Reading a barstar-like surface: an antibody Fv revised change by change

The surface covered here runs from the flexible start of the target chain, across a patch rich in arginine, to a groove between helices lined with aromatic rings and acids. The target is a barstar (barnase inhibitor) domain-containing protein from Planctomycetia; barstar itself is known as the inhibitor of the ribonuclease barnase. The binder is an antibody Fv, whose VH lies mostly over the chain start and the arginines, while its VL reaches over the helices and their loops. Everything said here about structure and binding comes from computer prediction, and none of it has been measured.

Target sequence: MGVAVFIVAEPSDRHFDLDVSGKALARSRLDSRKPGNGLRALDEFFSTSPDEAAAAYSDFLDEAPPPEGGFPPERWFAAADGLATVRALLAYLAANPTDTRNTQAVLDDLHDFERILTALDAAGVRWHLDIDY

Starting design, VH then VL: VH: EVQLLESGGDLIQPGGSLRLSCAASGVTLSNYHMSWVRQAPGKGLEWVSIIYTSGDTDYADSVKGRFTISRDNSKNTLYLQMHSLRAEDTAVYYCARDLGRGGMDVWGKGTTVTVSS VL: DIVMTQSPSFLSASVGDRVTITCRASQGIEFPRAWYQQKPGKAPKLLIQAFGFLASGVPSRFSGSGSGTEFTLTISSLQPEDFATYYCQQHHLIVITFGQGTKVEIK

A model of the two together, with the target as the first chain:
Amino acid sequence: MGVAVFIVAEPSDRHFDLDVSGKALARSRLDSRKPGNGLRALDEFFSTSPDEAAAAYSDFLDEAPPPEGGFPPERWFAAADGLATVRALLAYLAANPTDTRNTQAVLDDLHDFERILTALDAAGVRWHLDIDY
Amino acid sequence: EVQLLESGGDLIQPGGSLRLSCAASGVTLSNYHMSWVRQAPGKGLEWVSIIYTSGDTDYADSVKGRFTISRDNSKNTLYLQMHSLRAEDTAVYYCARDLGRGGMDVWGKGTTVTVSS
Amino acid sequence: DIVMTQSPSFLSASVGDRVTITCRASQGIEFPRAWYQQKPGKAPKLLIQAFGFLASGVPSRFSGSGSGTEFTLTISSLQPEDFATYYCQQHHLIVITFGQGTKVEIK
Repeated sequence: MGVAVFIVAEPSDRHFDLDVSGKALARSRLDSRKPGNGLRALDEFFSTSPDEAAAAYSDFLDEAPPPEGGFPPERWFAAADGLATVRALLAYLAANPTDTRNTQAVLDDLHDFERILTALDAAGVRWHLDIDY
Repeated sequence: EVQLLESGGDLIQPGGSLRLSCAASGVTLSNYHMSWVRQAPGKGLEWVSIIYTSGDTDYADSVKGRFTISRDNSKNTLYLQMHSLRAEDTAVYYCARDLGRGGMDVWGKGTTVTVSS
Repeated sequence: DIVMTQSPSFLSASVGDRVTITCRASQGIEFPRAWYQQKPGKAPKLLIQAFGFLASGVPSRFSGSGSGTEFTLTISSLQPEDFATYYCQQHHLIVITFGQGTKVEIK
């Protein structure tokens, strides 16, 4: 497993196919690019799940006491807000196809993200971005 | 107990090549992400490169295409291969065990690279 | 990339003072925010790890706090061995960046 960004959906009684791994997107460095018009950069949707926060604590800080007040709460965002950013990045790359390495793979990842966020938006389910190293 | 020891720093002309080594003891390098960080004389810290446990790599824009991070698991040694060296690459180069989001908890003593005509 | 800006760049203080160093990120970051101490001619030493934990062997007078774009390192009672340069670091997603450093000197 290499470095990849992925979508986490807020828990619900619905099932979504979230099995997409944004490896090319992760390496493109587009995550910090603000798309303009007041839109968030993709990495502004980032959050850490409770399981990952607990695992990071146990792996990184064997001897340290837990943080006062516990781990930061998981953050959830409207899927429509994520869609706006993803679509702006797609338009950017269509106009600037040489600005990233492996641009077709980045477009494929962004199209997968668009498909998933469209489904979440239609269901009113919130989301956040996460990363696996 | 965990120790990192860099070597291979030298005085070199612009355009030259150099390979830095980071020998590890008390730790198996392949179990951890590893980073190179450099510090120009009188300046701050600058991240250079990381190799993840997966073997995936990443680089600062200033060195991308010129530097290659690698490791040899049989020798428990991290490398930084540097090509097309420039005056602005002059720095002390540290290797560090990288906990990712937990920061860099073990550092070597550094090795000095000087790029000068 | 996320730019980390430290303030102040230089700090003059006396032993026993409470010292606060601020690091500002160019955009919101959740974690991890690391702080390092470096003395002249030495490698950096990790002080504060993810979520504000003290690194192994670091005295309790050091603490890290903050959220969003602003993070602080606090030394509750400055000791002679604390005169050093301090760096913040972020690794929010992919790229790793350091602040430019804050030098703490004896007044």

Numbering simply counts along each chain, so it differs from the usual antibody schemes. In the starting model, VH D56 and D58 in CDR-H2 pair with target R27 and R29, VH R101 in CDR-H3 pairs with target D130, and VH L99 rests on target F60. On the VL side, F51 and F53 in CDR-L2 lie among target A53, Y57, L61 and F71, while L93 and I94 in CDR-L3 cover target I131. Each trial below alters the working design, meaning the best one so far.

Problem: Trial 1 makes one change, VH S54N, in CDR-H2. The serine sits near target M1 and G2 but makes only slight contact. What does a larger polar side chain do here?

Solution: The change is predicted to be helpful, by a plain margin, and N54 joins the working design. The asparagine now lies against M1. Around it, VH D56 pairs with target K23 as well as R27, and VH D58 shifts from target R29 to R27. A likely reason is size: asparagine reaches a chain end that serine hardly meets.

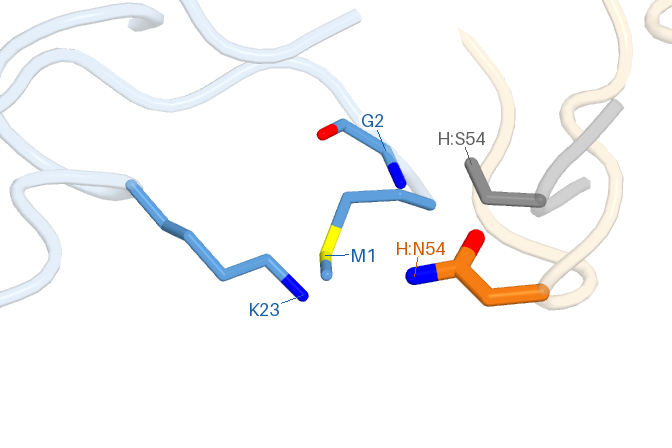
Close-up of VH S54N with target M1, G2 and K23; the old side chain is gray, the new one orange and the target's residues blue. Each close-up shows one of several predicted models, with close polar atoms joined by dashes; the text goes by what most predictions agree on, which may be fewer bonds.

Problem: Trial 2 pairs VH R101K + VL Q27L. R101, in CDR-H3, forms salt bridges with target E52 and D130, hydrogen-bonds to the backbone of I131 and touches Y133. VL Q27, in CDR-L1, hydrogen-bonds to the backbone of target S32. Can the positive charge be carried by a different side chain, and can the glutamine's polarity be given up?

Solution: Predicted affinity is plainly higher, and both changes are kept. K101 holds the same salt bridges and the bond to I131, while L27 trades its polar contact for one along target D43. VH D56 loses its salt bridges to K23 and R27. The preserved charge probably explains why lysine can replace arginine, but the pair was tested together, so the gain cannot be assigned to either change.

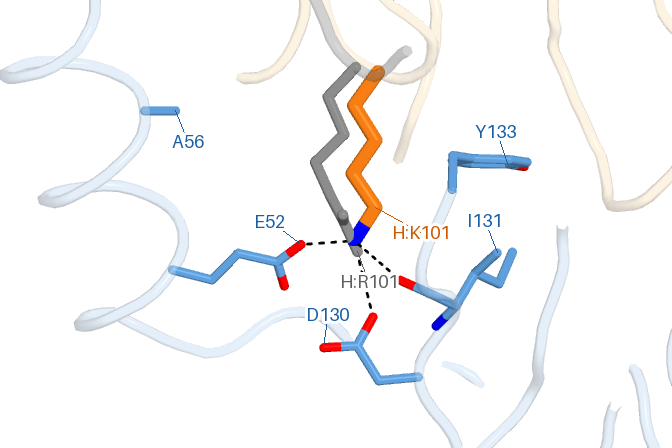
Close-up of VH R101K with target E52, A56, D130, I131 and Y133.

Problem: Trial 3 combines VH N54D + VL P32L + VL H91K. N54 lies against target M1. VL P32, in CDR-L1, only grazes target Y133, while VL H91, in CDR-L3, rests on Y133 and bonds to it through its own backbone. What happens when an acid, a greasy side chain and a base go in at these places?

Solution: The new version is expected to be a stronger binder, again by a plain margin, and all three changes carry forward. D54 keeps M1 and adds a hydrogen bond to the backbone of G2. L32 now covers Y133, whereas K91 nearly lets go of it. Leucine's added contact with an aromatic ring is one plausible source of the gain, though no single change is isolated.

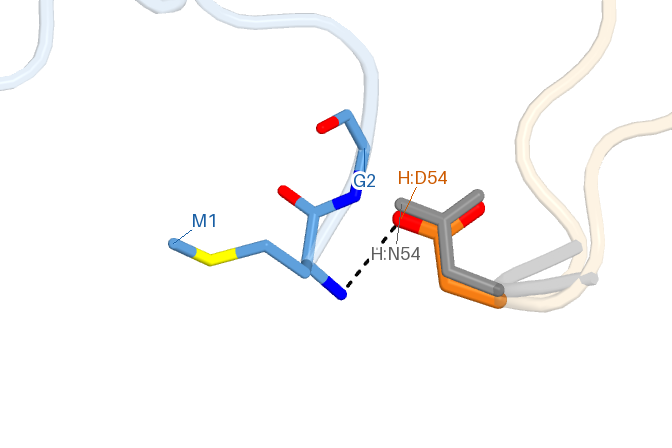
Close-up of VH N54D with target M1 and G2.

Problem: Trial 4 brings VH Y52T + VH D56G + VL F53W. Y52 rests on target V3, and D56 by now has only faint contact with G2 and R27. VL F53 sits among target Y57, L61, P67 and F71. Does CDR-H2 need its tyrosine and this second acid, and does the VL pocket have room for a larger ring?

Solution: The combination is computed to be favorable, a plain improvement, and it enters the working design whole. T52 stays on V3 and gains a hydrogen bond to R27. D54 now forms a salt bridge with R27, and D58 returns to target R29. W53 spreads over A53, Y57, P66 and F71. The larger aromatic surface suits this greasy pocket and may contribute, but the three changes are not separated.

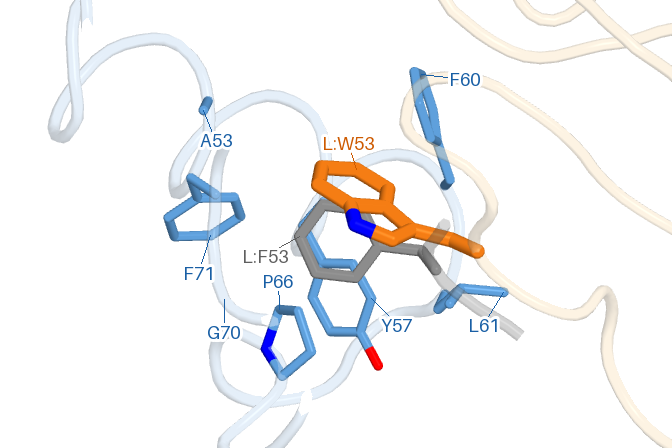
Close-up of VL F53W with target A53, Y57, F60, L61, P66, G70 and F71.

Problem: Trial 5 tries VH T52S + VL I29V + VL I94R. T52 touches V3 and bonds to R27. VL I29, in CDR-L1, nestles against target D43 and F46, and VL I94 covers V3 and R27. Two changes are small trims, while the third swaps a greasy side chain for a charged one. Is the interface indifferent?

Solution: This version is expected to be a much weaker binder, so the working design stays as it was. The model gives no trustworthy placement of the new side chains, so there are no new contacts to read. One suspicion is I94R, which would bring a positive charge toward target R27, but the trial cannot single it out.

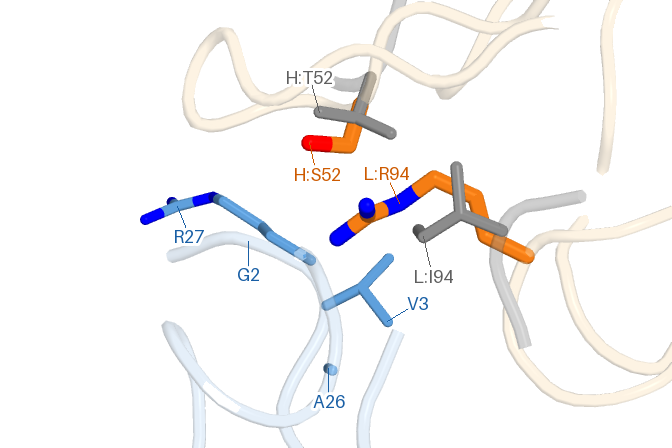
Close-up of VL I94R and VH T52S with target G2, V3, A26 and R27.

Problem: Trial 6 changes only VH Y59R, at the edge of CDR-H2. Y59 bonds to target R29 through its backbone. Does it matter which side chain this position carries?

Solution: The change is predicted to be harmless, leaving affinity about level. It is not carried forward. The backbone bond to R29 remains, and the new arginine ends up near target R101, a like charge. Since the main contact never involved the side chain, its identity probably counts for little.

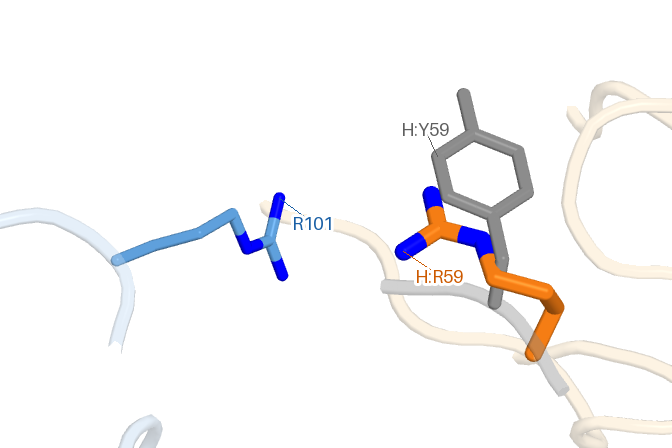
Close-up of VH Y59R with target R101.

Problem: Trial 7 joins VH T53A + VL I29G + VL L32P. T53 barely meets target M1, VL I29 fills space by D43 and F46, and VL L32 lies on Y133. How much do these side chains contribute?

Solution: Predicted affinity is lower, plainly though not drastically, and all three are dropped. A53 gains contact with M1, and P32 still reaches Y133 and adds I131. G29 keeps only traces of contact with D43, E44 and F46. Losing the bulk of isoleucine is the likeliest cost, though it is not proven by a combined trial.

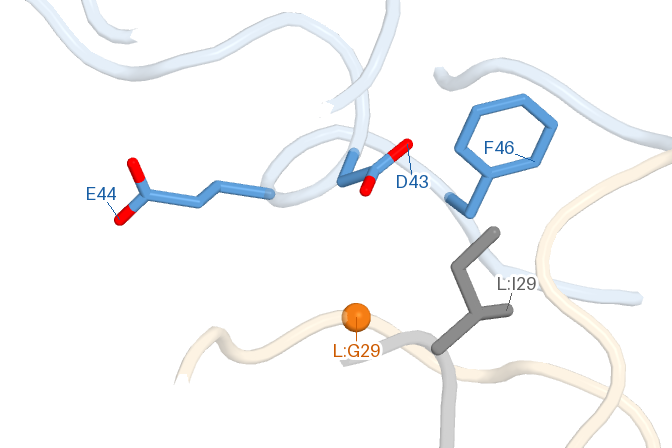
Close-up of VL I29G with target D43, E44 and F46.

Problem: Trial 8 pairs VL L27I + VL I29H, both in CDR-L1. L27 runs along target S32, A41, D43 and E44, with I29 beside it on D43 and F46. One change only reshapes a greasy side chain; the other brings in a polar ring. Is either an improvement?

Solution: The pair is computed to be unfavorable, a plain loss, and is set aside. H29 keeps its neighbors and even adds a hydrogen bond to D43. I27 gives up D43 but meets K34, and VL L32 loses Y133. These contacts do not clearly explain the drop.

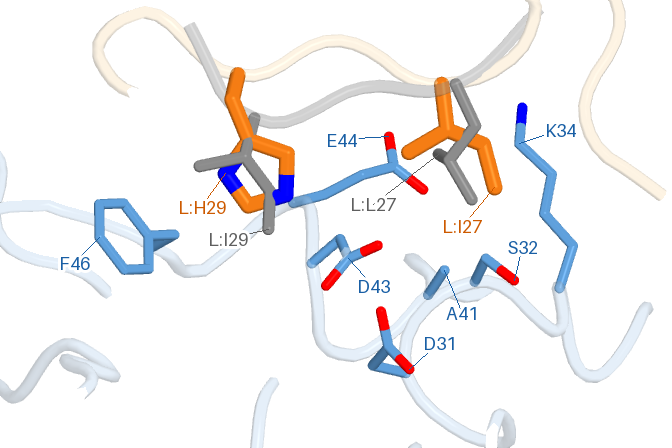
Close-up of VL L27I and VL I29H with target D31, S32, K34, A41, D43, E44 and F46.

Problem: Trial 9 tests VH D54Y alone. D54 touches G2 and forms a salt bridge with R27. Could a large aromatic side chain do better at the start of the target chain?

Solution: The change is predicted to be severely harmful, and D54 stays. Y54 leans on M1 instead, and nearby VH T52 loses both V3 and R27. With nothing else altered, the result belongs to this position. Tyrosine has no negative charge to offer R27, which likely accounts for much of the loss.

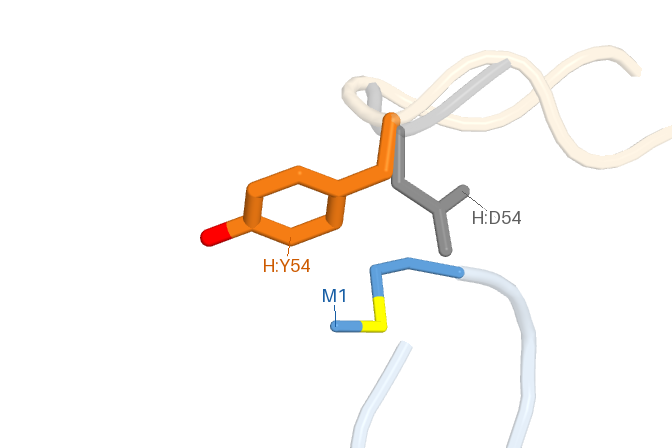
Close-up of VH D54Y with target M1, the old binder laid onto the new pose.

Problem: Trial 10 has VH D54Y + VH L99N + VL I94L. Besides D54 with its salt bridge, it alters L99, which rests on target F60, and I94, which covers V3 and R27. What do the three do together?

Solution: A far weaker binder is expected, and nothing is kept. The new side chains have no reliable placement. D54Y already costs a great deal by itself, so it probably weighs heavily here; the shares of L99N and I94L remain unknown.

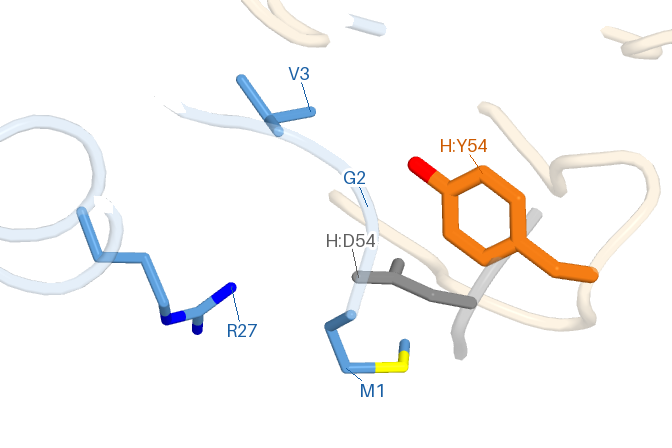
Close-up of VH D54Y with target M1, G2, V3 and R27.

Problem: Trial 11 joins VH D58Q + VL I29R. D58 forms a salt bridge with target R29, and VL I29 sits by D43 and F46. One change removes a charge facing an arginine, while the other places a charge among acids. Do they balance?

Solution: Predicted affinity is much lower, and the working design is unchanged. VL R29 does form salt bridges with target D31 and D43. Q58 still touches target R29 and bonds to the backbone of R27, but it is neutral. The lost charge pairing at D58 is a reasonable suspect, not an isolated cause.

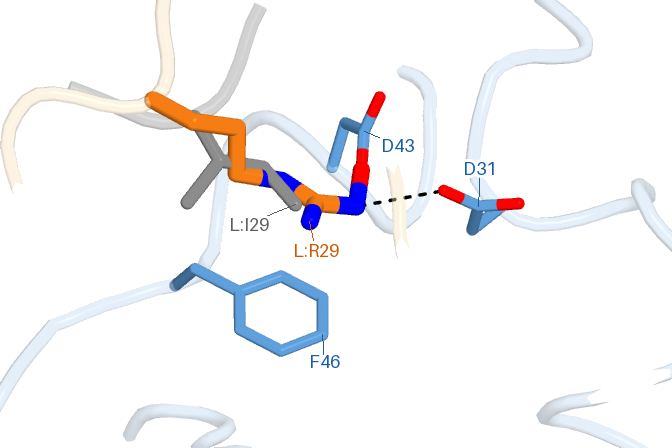
Close-up of VL I29R with target D31, D43 and F46.

Problem: Trial 12 sets VH D54R + VH K101G + VL I29V. D54 pairs with R27, K101 pairs with D130 and bonds to the backbone of I131, and VL I29 fills its place by F46. What if one charge is reversed and another removed?

Solution: The set is computed to be strongly unfavorable and is rejected. No dependable pose emerges for the altered residues. Putting arginine toward R27 and taking lysine away from D130 both work against charge pairing, which fits the loss without dividing the blame.

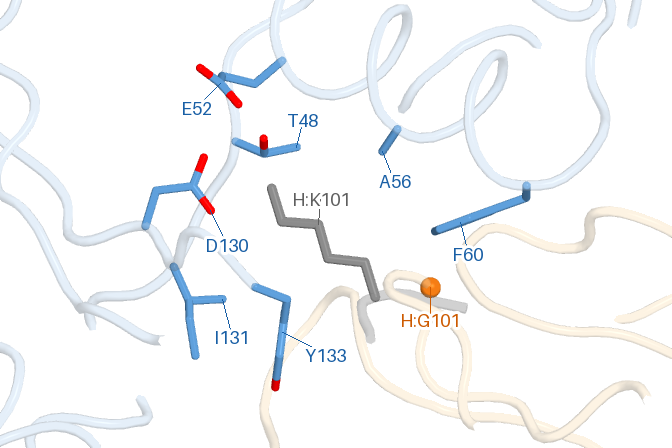
Close-up of VH K101G with target T48, E52, A56, F60, D130, I131 and Y133, the variant laid onto the earlier design's pose.

Problem: Trial 13 combines VH G100T + VL F31L + VL V95S. G100 just brushes target Y133, VL F31 lies over F46, S47 and T48, and VL V95 rests on target R29. Are these modest swaps tolerated?

Solution: They are predicted to be very harmful together, and none is retained. The model does not place the new side chains with confidence. Losing the aromatic ring of F31 may matter, but the contacts cannot settle it.

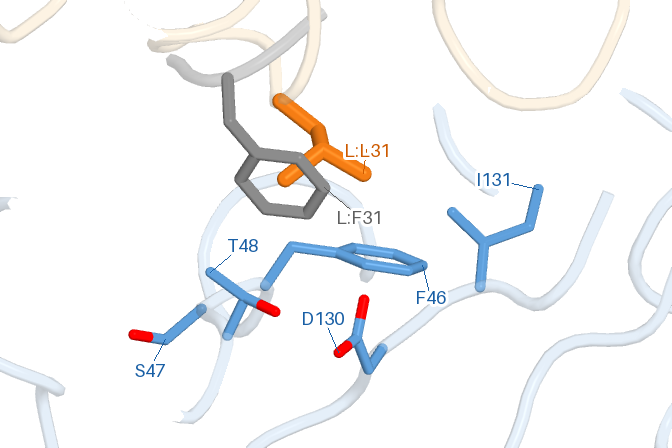
Close-up of VL F31L with target F46, S47, T48, D130 and I131, the variant laid onto the earlier design's pose.

Problem: Trial 14 offers VH G100L + VL I29N + VL F31R. The glycine again grazes Y133, and the two VL residues cover D43, F46, S47 and T48. Can leucine add contact while CDR-L1 turns polar?

Solution: This, too, is expected to be a far weaker binder, and the working design stands. L100 does reach Y133, but VH H33 and VL L32 lose it. N29 holds nothing steadily, and R31 sits near target R75. That like charge, with the lost greasy contact, is a plausible cause.

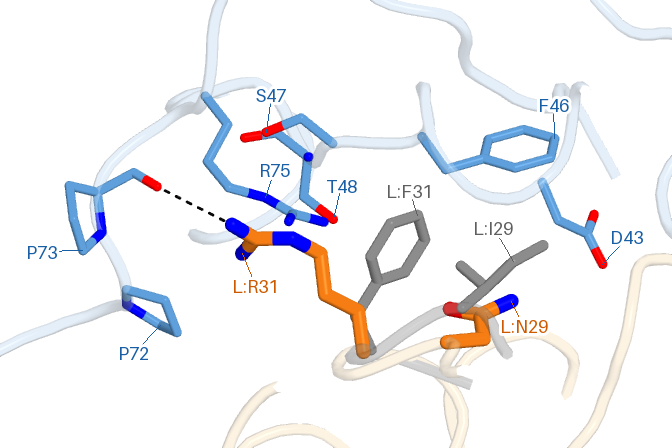
Close-up of VL F31R and VL I29N with target D43, F46, S47, T48, P72, P73 and R75.

Problem: Trial 15 pairs VH D54I + VL S56G. D54 holds G2 and R27, while VL S56, in CDR-L2, has no steady contact. Can a greasy side chain serve at 54?

Solution: Predicted affinity falls sharply, and neither change is adopted. I54 touches M1 and G2, yet VH T52 loses V3 and R27. Isoleucine cannot form the salt bridge to R27, the likeliest reason, since S56 had little to lose.

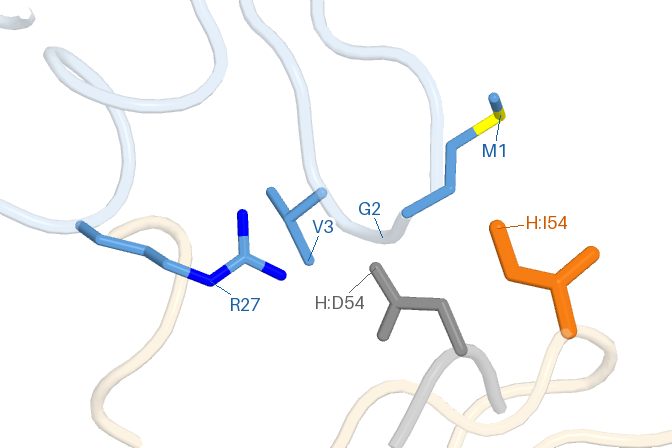
Close-up of VH D54I with target M1, G2, V3 and R27.

The best design overall is therefore the one reached in trial 4, expected to be a far stronger binder than the start. It carries VH Y52T + S54D + D56G + R101K and VL Q27L + P32L + F53W + H91K.

Final design, VH then VL: VH: EVQLLESGGDLIQPGGSLRLSCAASGVTLSNYHMSWVRQAPGKGLEWVSIITTDGGTDYADSVKGRFTISRDNSKNTLYLQMHSLRAEDTAVYYCARDLGKGGMDVWGKGTTVTVSS VL: DIVMTQSPSFLSASVGDRVTITCRASLGIEFLRAWYQQKPGKAPKLLIQAFGWLASGVPSRFSGSGSGTEFTLTISSLQPEDFATYYCQQKHLIVITFGQGTKVEIK

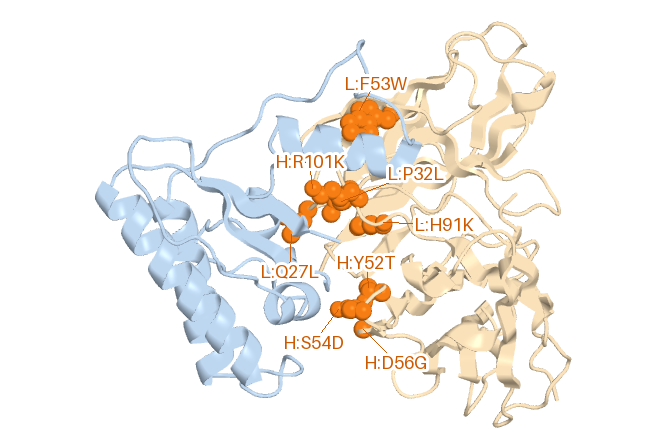
The whole final complex, target pale blue and binder pale orange, with the side chains that differ from the start as orange spheres.

What does this target want from a binder? Across its arginine patch, the predictions favor acids. VH 54 is the clearest case: aspartate pairs with R27, tyrosine alone is very costly, and isoleucine and arginine appear only in failing combinations. VH D58 facing target R29 looks similar, though its one replacement came with another change. VH 101 should stay basic to meet D130; lysine serves, and glycine appears only in a failing set. VH 59 tolerates tyrosine or arginine.

Over the helices and loops, the predictions favor greasy and aromatic side chains: leucine at VL 27 and 32, isoleucine at 29 and 94, phenylalanine at 31 and tryptophan at 53. Every replacement tried at VL 29 belongs to a losing combination, so keeping isoleucine is prudent rather than proven. What to avoid is losing the acid at VH 54 and, with less certainty, aiming new positive charge at target R27 or R75 or hollowing out CDR-L1.